Designing a nanobody against RraB

The target is the bacterial ribonuclease E inhibitor RraB.

Target sequence: MIDLPDDENGDVLRRMVARGDDLSRPRIVDFTQVFPTEAAARAFAAKAEADGLFAVVAMTETAENLPWDVVIEHAIAPSHAAVTALELQLAAMAESFGGRADGWGCESVIGDEPLQRPLR

Starting nanobody, numbered sequentially along the chain: EVQLVESGGGLVQPGGSLRLSCAASGRTSRVRAMGWFRQAPGQEREFVALITMGGSGTDYSDSAKGRFTISRDNAKNTVYLQMNSLKPEDTGVYFCAALYTGSSIRLYWGQGTQVTVSS

Predicted starting complex, target first:
């Protein structure tokens, strides 16, 4: 039986497990934060990189008034606790620069399939 | 839509202990995690500890590991931070935060409680 909390992250992870995903296998997990300006996005990215995280800045329309994305690409096994911990911490950091969290995602890892995105 | 009230701060000698509380009210069923951050004068706010509301786990900063314990009482919608072996560098305002999911992901913050570690 899946021992995942009854929240949105738990629902996503349960669906992954139901499809055969092995959550214990590390993979690149993308955490997206969105910002109102390029300057804010790049300042957030610089802070994240100073803390040892890998950040990708892009202009996209992921949120109505917040068109600048910073995606934190982090190699972890996506347990509920690990994902939720990073989500909270990155959301707090993003607020310092006027941004906010906008979700996370990753590839499926089913059976012994090779990762499509190599770990760094 | 979520209100957070911290309590338990104060003045304590090095080596002492304090227990912080954060009571949540409002739409608490949408809160997936709660945690503590702290801010010393002239410093950026830094992460201390968090706990998931569904019981999947906790996380601690390096400075908190082994000295601080976060716990929750879901019946009271309250999280606690037990702080032992306090050092002067632990001095600062401690803020409770709640990670909320509704139409968008949001953080809610309390007003903060002062912790001062001084001889």
């Amino acid at each position: 039986m899946i021992d995942l909390p009854d929240d949105e992250n738990g629902d996503v992870l349960r669906r992954m497990v139901a499809r055969g995903d092995d959550l214990s296998r590390p993979r690149i997990v993308d955490f997206t934060q969105v910002f109102p300006t390029e300057a804010a996005a790049r300042a957030f990215a610089a802070k994240a990189e100073a803390d040892g995280l890998f950040a990708v800045v892009a202009m996209t329309e992921t949120a109505e008034n917040l068109p600048w994305d910073v995606v934190i690409e982090h190699a972890i096994a996506p347990s509920h606790a690990a994902v939720t911990a990073l989500e909270l911490q990155l959301a707090a950091m993003a607020e310092s620069f006027g941004g906010r969290a906008d979700g996370w995602g990753c590839e499926s890892v089913i059976g012994d399939e090779p990762l499509q995105r190599p770990l760094r | 839509e979520v209100q957070l009230v911290e309590s338990g701060g104060g003045l304590v000698q090095p080596g002492g202990s304090l227990r912080l509380s954060c009571a949540a009210s409002g739409r608490t069923s949408r809160v997936r995690a709660m945690g503590w951050f702290r801010q010393a004068p002239g410093q950026e706010r830094e992460f201390v500890a968090l706990i998931t509301m569904g019981g999947s786990g906790t996380d601690y900063s390096d400075s908190a590991k082994g000295r601080f314990t976060i716990s929750r009482d879901n019946a009271k919608n309250t999280v606690y931070l037990q702080m032992n072996s306090l050092k002067p560098e632990d001095t600062g305002v401690y803020f409770c935060a709640a990670l909320y999911t509704g139409s968008s992901i949001r953080l809610y913050w309390g007003q903060g409680t002062q912790v001062t570690v001084s001889s």

All structures and outcomes here are computed predictions, and none has been confirmed by experiment.

1. What happens when the binder has arginine in place of Ser56, isoleucine in place of Leu99 and alanine in place of Ser104? Predicted binding is far weaker than for the starting design, which remains the running best. Leu99 in CDR3 originally rests against target Glu87 and Leu88, while the serines make little or no contact. That makes position 99 a suspect, but the new complex is too uncertain to show a cause.

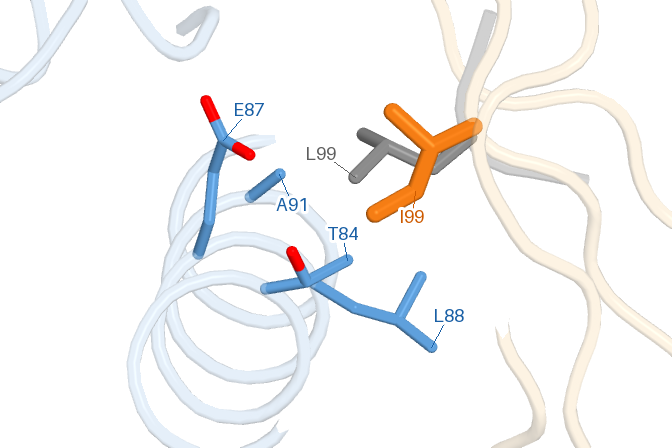
Isoleucine in place of Leu99, with the old side chain gray, the new one orange and target Thr84, Glu87, Leu88 and Ala91 blue. Only one of the repeated predictions is pictured each time, with dashes for its possible hydrogen bonds; the description keeps to bonds found in a majority of the models.

2. How does the binder fare with serine in place of Asp59 and arginine in place of Thr101? Predicted affinity rises, and this design becomes the running best. Thr101 in CDR3 only grazes target Glu8, whereas arginine lies against it and forms salt bridges with both Glu8 and Glu87. Position 59 gives up a hydrogen bond to target Gln89, and binder Arg32 loses target Asn9 and Thr84. The new charge pairing plausibly outweighs these losses, though the mutations are not tested separately.

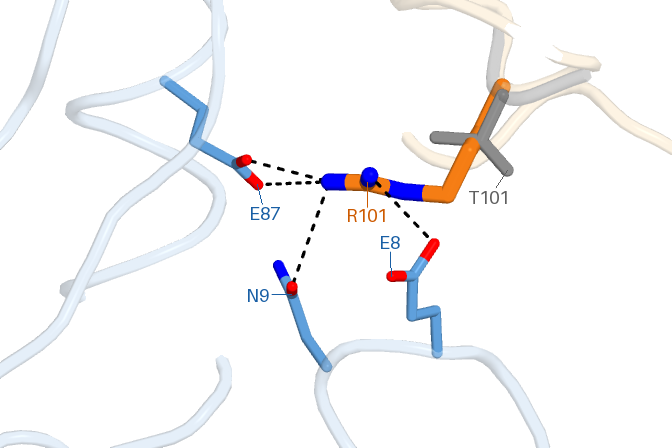
Arginine in place of Thr101, with target Glu8, Asn9 and Glu87.

3. What does tyrosine in place of Arg32 do? The design is expected to be a stronger binder and takes over as the running best. In CDR1, tyrosine keeps the contact with target Asp7, adds one with Thr84 and hydrogen bonds to Glu87. Binder Phe47 and Leu50 also gain target Leu88 and Thr84, respectively. With Arg101 already supplying positive charge, a ring tipped with a hydroxyl may fit here better than another arginine.

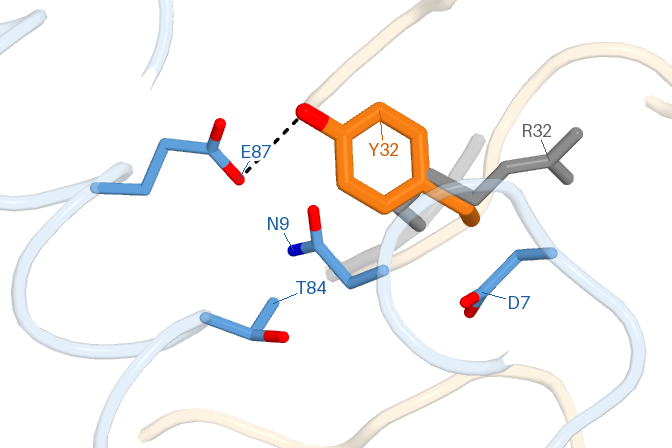
Tyrosine in place of Arg32, with target Asp7, Asn9, Thr84 and Glu87.

4. What follows from isoleucine in place of Gly54 and tryptophan in place of Ile105? Predicted affinity falls sharply, and neither mutation is kept. In the running best, Gly54 in CDR2 skims target Pro5, and Ile105 in CDR3 sits against target Ala101. Tryptophan may be too bulky there, but without a reliably placed binder this is conjecture.

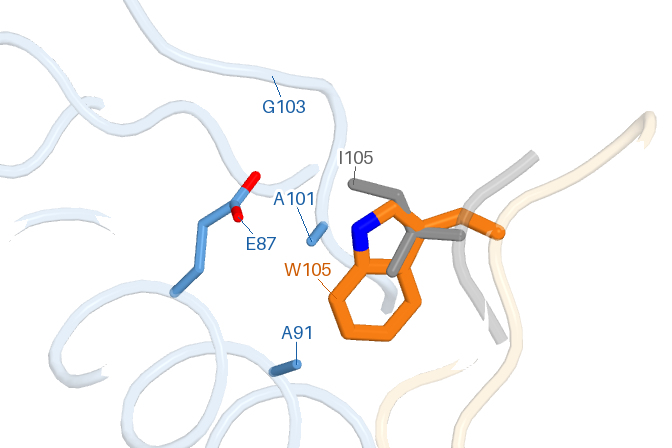
Tryptophan in place of Ile105, near target Glu87, Ala91, Ala101 and Gly103.

5. How do methionine in place of Leu99 and phenylalanine in place of Leu107 affect the design? It is expected to be a much weaker binder, so both leucines stay. These CDR3 residues cover a target helix, Leu99 at Leu88 and Leu107 at Ala91 and Ala92. The replacements are also hydrophobic, suggesting that shape matters, although their contacts cannot be modelled with confidence.

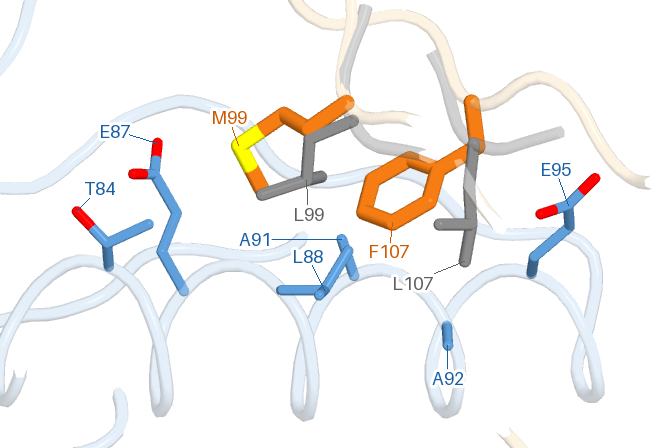
Phenylalanine in place of Leu107 and methionine in place of Leu99, with target Glu87, Leu88, Ala91, Ala92 and Glu95.

6. What is the effect of lysine in place of Leu50 and phenylalanine in place of Leu99? Predicted binding is much weaker, and the running best stands. Leu50 in CDR2 normally meets target Thr84, Ala85 and Leu88, sharing the last with binder Leu99. Burying a charge or crowding in a ring could each disrupt this largely nonpolar patch, but no dependable complex emerges to tell them apart.

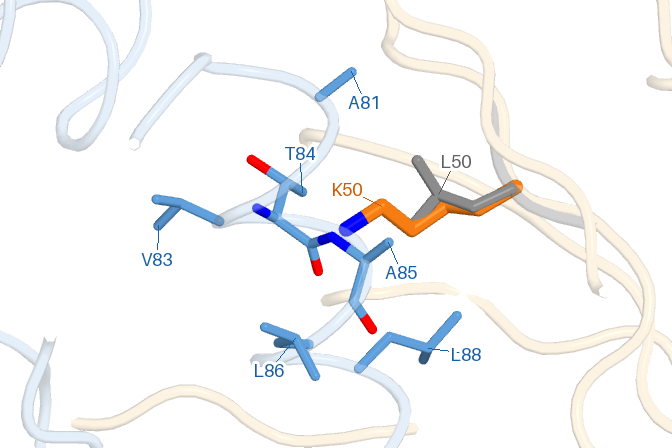
Lysine in place of Leu50, overlaid on the earlier design's pose, near target Ala81, Thr84, Ala85 and Leu88.

7. What changes with arginine in place of Gly54 alone? Predicted affinity is about the same, and the mutation is not adopted. Arginine reaches target Pro5 and Asp6, where glycine only brushes Pro5, but it forms no salt bridge. Binder Tyr32 meanwhile loses target Asp7, so gain and loss may cancel.

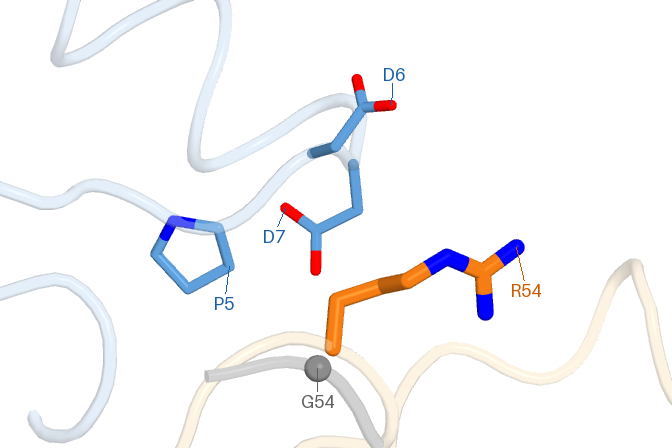
Arginine in place of Gly54, beside target Pro5, Asp6 and Asp7.

8. How does the binder respond to tyrosine in place of Leu107? Predicted affinity falls steeply, so leucine is retained. Leu107 fits against target Ala91 and Ala92, while the tyrosine design has no trustworthy placement. This mutation alone accounts for the loss, perhaps because a large ring with a polar tip cannot sit so close to the helix.

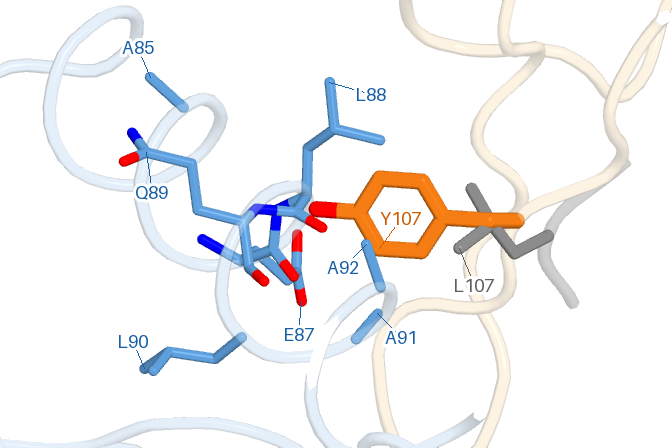
Tyrosine in place of Leu107, overlaid on the earlier design's pose, near target Leu88, Ala91 and Ala92.

9. What comes of arginine in place of Gly54, glycine in place of Ser59 and glutamine in place of Leu99? This is expected to be a far weaker binder and is set aside. Its new contacts are uncertain. Arg54 alone makes little difference, and Ser59 has only a glancing contact with target Ala85. Suspicion therefore falls on placing polar glutamine beside target Leu88, though glycine could also loosen CDR2.

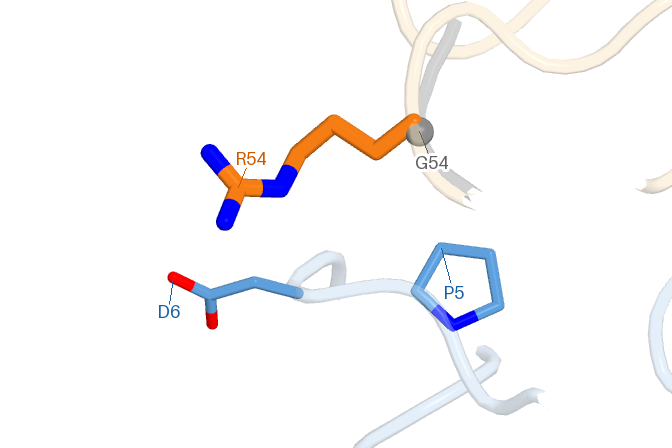
Arginine in place of Gly54, overlaid on the earlier design's pose, with target Pro5 and Asp6.

10. What happens with arginine in place of Tyr32 and alanine in place of Ser56? Predicted binding is weaker, and the running best is unchanged. Arginine keeps target Asp7 and forms a salt bridge with Glu8, but gives up Thr84 and the hydrogen bond to Glu87. The contacts that binder Phe47 and Leu50 gain with tyrosine also disappear. Position 56 has no consistent contact either way, so the reversal at 32 is the likely cause.

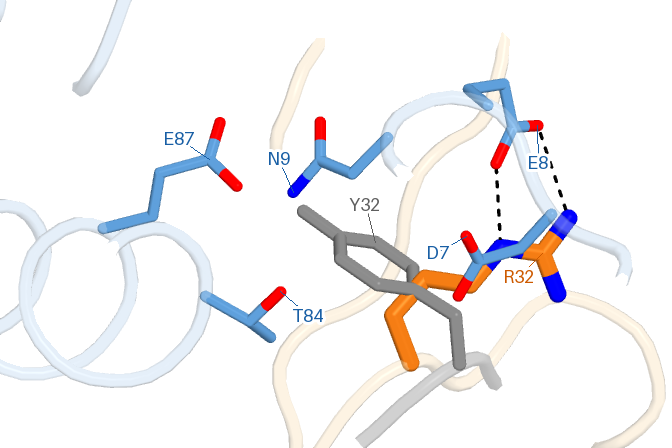
Arginine in place of Tyr32, with target Asp7, Glu8, Asn9, Thr84 and Glu87.

11. How does histidine in place of Tyr32 compare? Predicted affinity falls a long way, and tyrosine stays. Histidine meets target Asp7 and Glu8 but loses Thr84 and the hydrogen bond to Glu87. Binder Phe47 and Leu50 again lose contacts, although Arg30 gains a salt bridge to target Glu8 and Ile105 reaches target Asp102. A ring alone seems insufficient without tyrosine's length and hydroxyl.

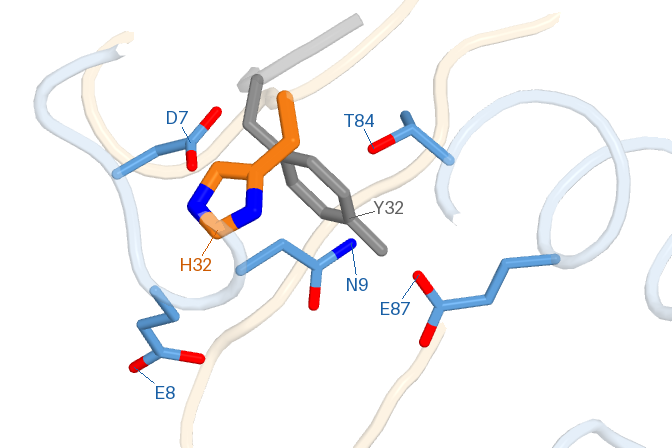
Histidine in place of Tyr32, with target Asp7, Glu8, Asn9, Thr84 and Glu87.

12. What results from phenylalanine in place of Leu50, serine in place of Gly55 and phenylalanine in place of Leu107? Predicted binding is far weaker, and all three are dropped. Phe50 adds target Ala81, Ser55 settles against target Pro5, and Phe107 adds target Leu88 and Glu95, while binder Phe47 loses Leu88. These mostly added contacts do not explain the result, though the rings may strain a close fit.

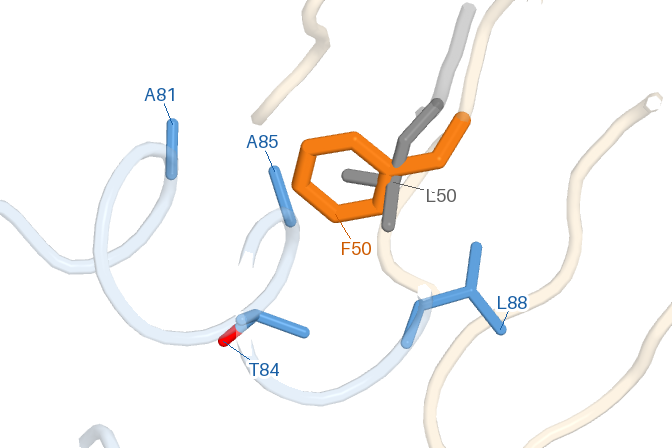
Phenylalanine in place of Leu50, with target Ala81, Thr84, Ala85 and Leu88.

13. How does the design fare with valine in place of Ala33, arginine in place of Gly54 and alanine in place of Tyr100? Predicted binding is stronger, and all three enter the running best. Where Ala33 scarcely reaches target Thr84, valine presses against Thr84 and Leu88. Arg54 meets target Asp6, and position 100 has no stable contact before or after. Nearby contacts shift too: binder Arg30 gains a salt bridge to target Glu8 and Leu99 reaches target Ala91, while Tyr32 loses target Asp7. Valine filling space beside the helix is a plausible reason, but its contribution is not isolated.

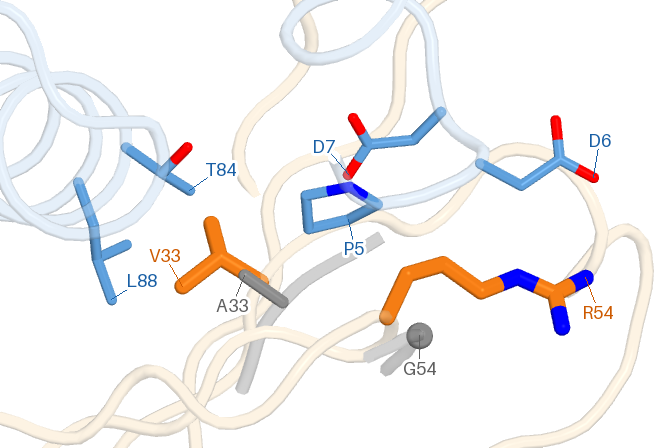
Arginine in place of Gly54 and valine in place of Ala33, with target Pro5, Asp6, Asp7, Thr84 and Leu88.

14. What do isoleucine in place of Leu50 and leucine in place of Ser104 do? Predicted affinity hardly moves, so neither is carried forward. Isoleucine keeps target Ala85 and Leu88 and adds Gln89, and Leu104 leans on target Arg100, which serine only grazes. Position 50 appears to tolerate an aliphatic side chain of the same size.

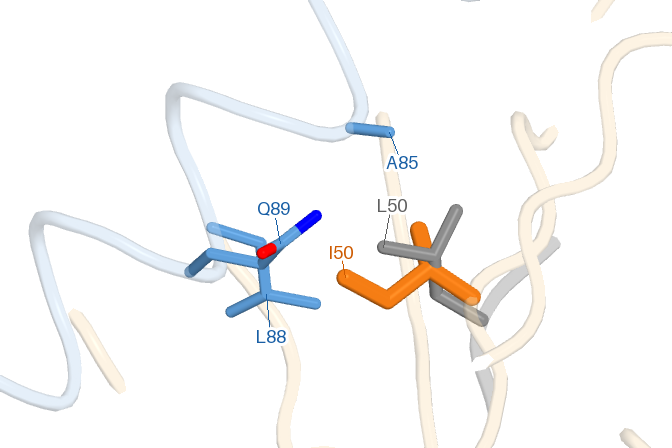
Isoleucine in place of Leu50, with target Ala85, Leu88 and Gln89.

15. What is the outcome of phenylalanine in place of Arg30, valine in place of Leu50 and tyrosine in place of Leu107? A much weaker binder is expected, and the running best holds. The mutations remove the charge that pairs with target Glu8, shorten the side chain at target Ala85 and Leu88, and replace the leucine at target Ala92 and Glu95. The new arrangement is unresolved, but Tyr107, already damaging alone, may be explanation enough.

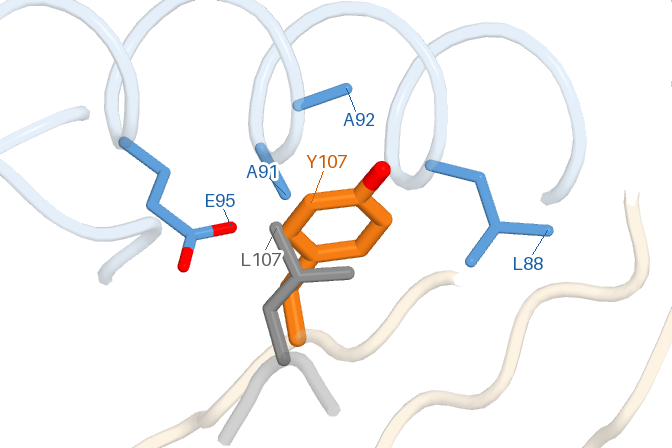
Tyrosine in place of Leu107, with target Leu88, Ala91, Ala92 and Glu95.

16. What does phenylalanine in place of Met34 bring? Predicted affinity falls, and methionine is kept. Either side chain at this CDR1 position makes only marginal contact with target Leu88, so the contacts offer no explanation. The position usually points into the nanobody's core, where a ring might disturb the loop's support.

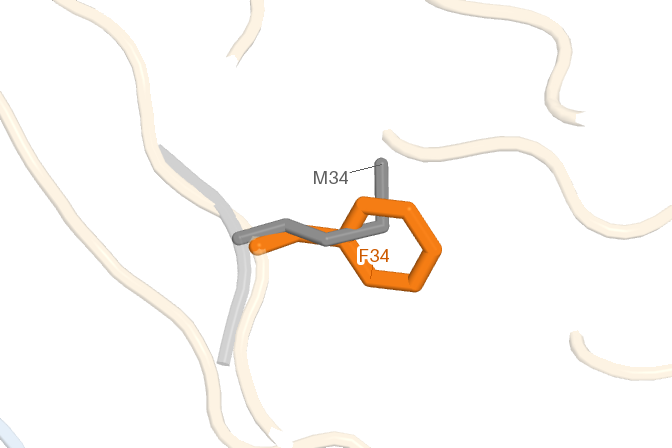
Phenylalanine in place of Met34, with no target residue near enough to be drawn.

17. What happens with valine in place of Thr52 and valine in place of Gly57? Predicted binding is essentially unchanged, and the running best stays. In CDR2, Val52 keeps target His80 and trades Thr84 for Pro5, while Val57 meets target Pro5 and Ala81. Binder Arg54 gains hydrogen bonds to the backbone of target Asp6. However, binder Tyr32, Val33 and Leu99 lose contacts along the helix, which may offset the gains at the loop.

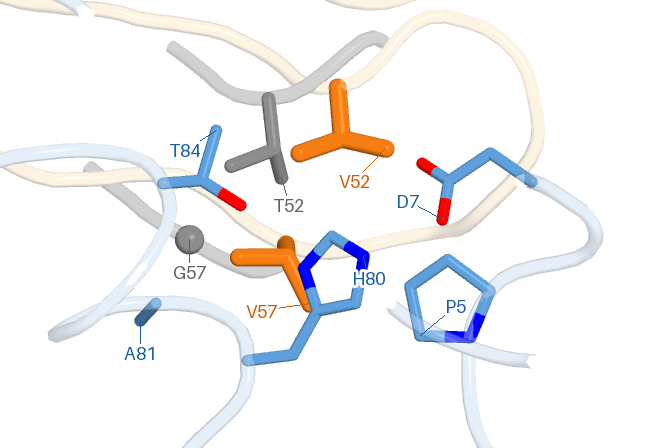
Valines in place of Thr52 and Gly57, with target Pro5, Asp7, His80, Ala81 and Thr84.

18. How do lysine in place of Arg30, valine in place of Leu99 and leucine in place of Arg101 affect the binder? Predicted affinity falls heavily, and none is retained. Lys30 does not maintain the salt bridge to target Glu8. Leu101 still touches Glu8 but loses the salt bridges to it and target Glu87, plus the hydrogen bond to Asn9. Val99 keeps target Leu88 but no longer reaches Glu87 or Ala91. Lost charge pairing and reduced packing probably both contribute.

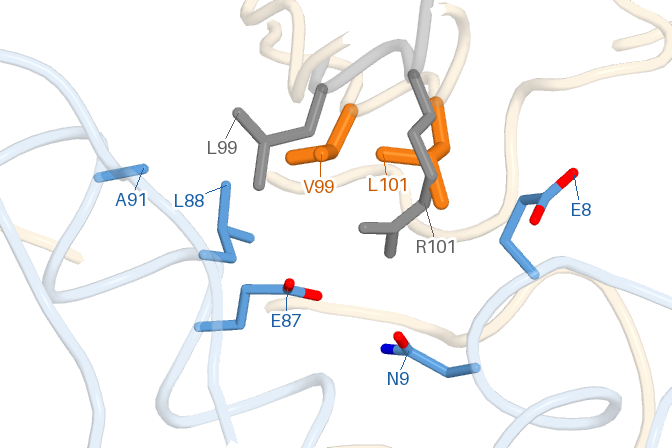
Leucine in place of Arg101 and valine in place of Leu99, with target Glu8, Asn9, Glu87, Leu88 and Ala91.

19. What follows from methionine in place of Gly35, tyrosine in place of Leu50 and asparagine in place of Ile105? The design is expected to be a far weaker binder and is not kept. Beforehand, Gly35 just brushes target Leu88, Leu50 covers target Ala85 and Leu88, and Ile105 lies along target Ala101 and Asp102. Crowding at the helix or lost hydrophobic contact at the strand could be responsible, but the complex cannot be predicted reliably.

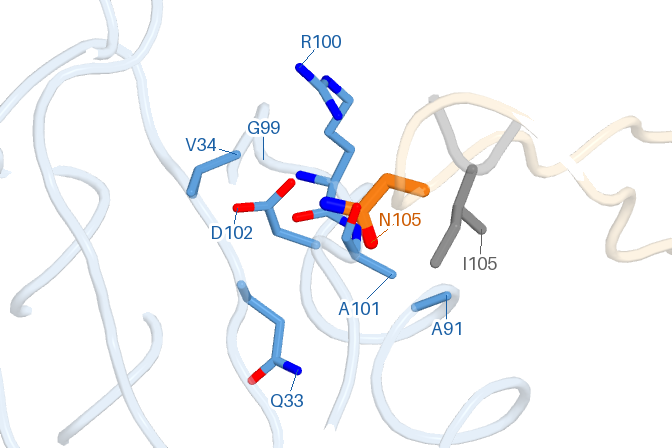
Asparagine in place of Ile105, overlaid on the earlier design's pose, near target Arg100, Ala101 and Asp102.

Design 13 is the best overall, with predicted binding far stronger than at the start. It carries Ser59 and Arg101 from design 2, Tyr32 from design 3, and its own Val33, Arg54 and Ala100.

Final sequence: EVQLVESGGGLVQPGGSLRLSCAASGRTSRVYVMGWFRQAPGQEREFVALITMRGSGTSYSDSAKGRFTISRDNAKNTVYLQMNSLKPEDTGVYFCAALARGSSIRLYWGQGTQVTVSS

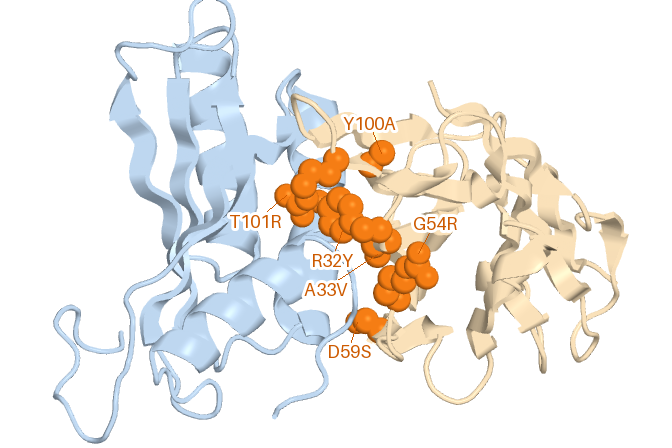
The whole final complex, with the target pale blue, the binder pale orange and side chains that differ from the start as orange spheres.

Against RraB, the predictions favor positive charge at the acidic patch formed by target Glu8 and Glu87. Binder Arg101 pairs with both, and Arg30 with Glu8. Binder position 32 does better with tyrosine, which meets target Thr84 and hydrogen bonds to Glu87, than with arginine or histidine.

Along the target helix from Thr84 to Glu95, they favor moderately sized aliphatic side chains: binder Val33, leucine or isoleucine at 50, Leu99 and Leu107, with Ile105 on the neighboring target strand. Binder framework residues Phe37, Phe47 and Trp109 extend this surface, and Glu44 pairs with target Lys47. Extra contacts around target Pro5 and Asp6 bring no clear predicted benefit by themselves.

The predictions argue against a ring at binder position 107, most directly tyrosine. Every design that replaces Leu99 or Ile105, or puts a charge or ring at 50, also has far weaker predicted binding, although those mutations always come with others. Matching the size and charge of each site appears to matter more than adding contacts.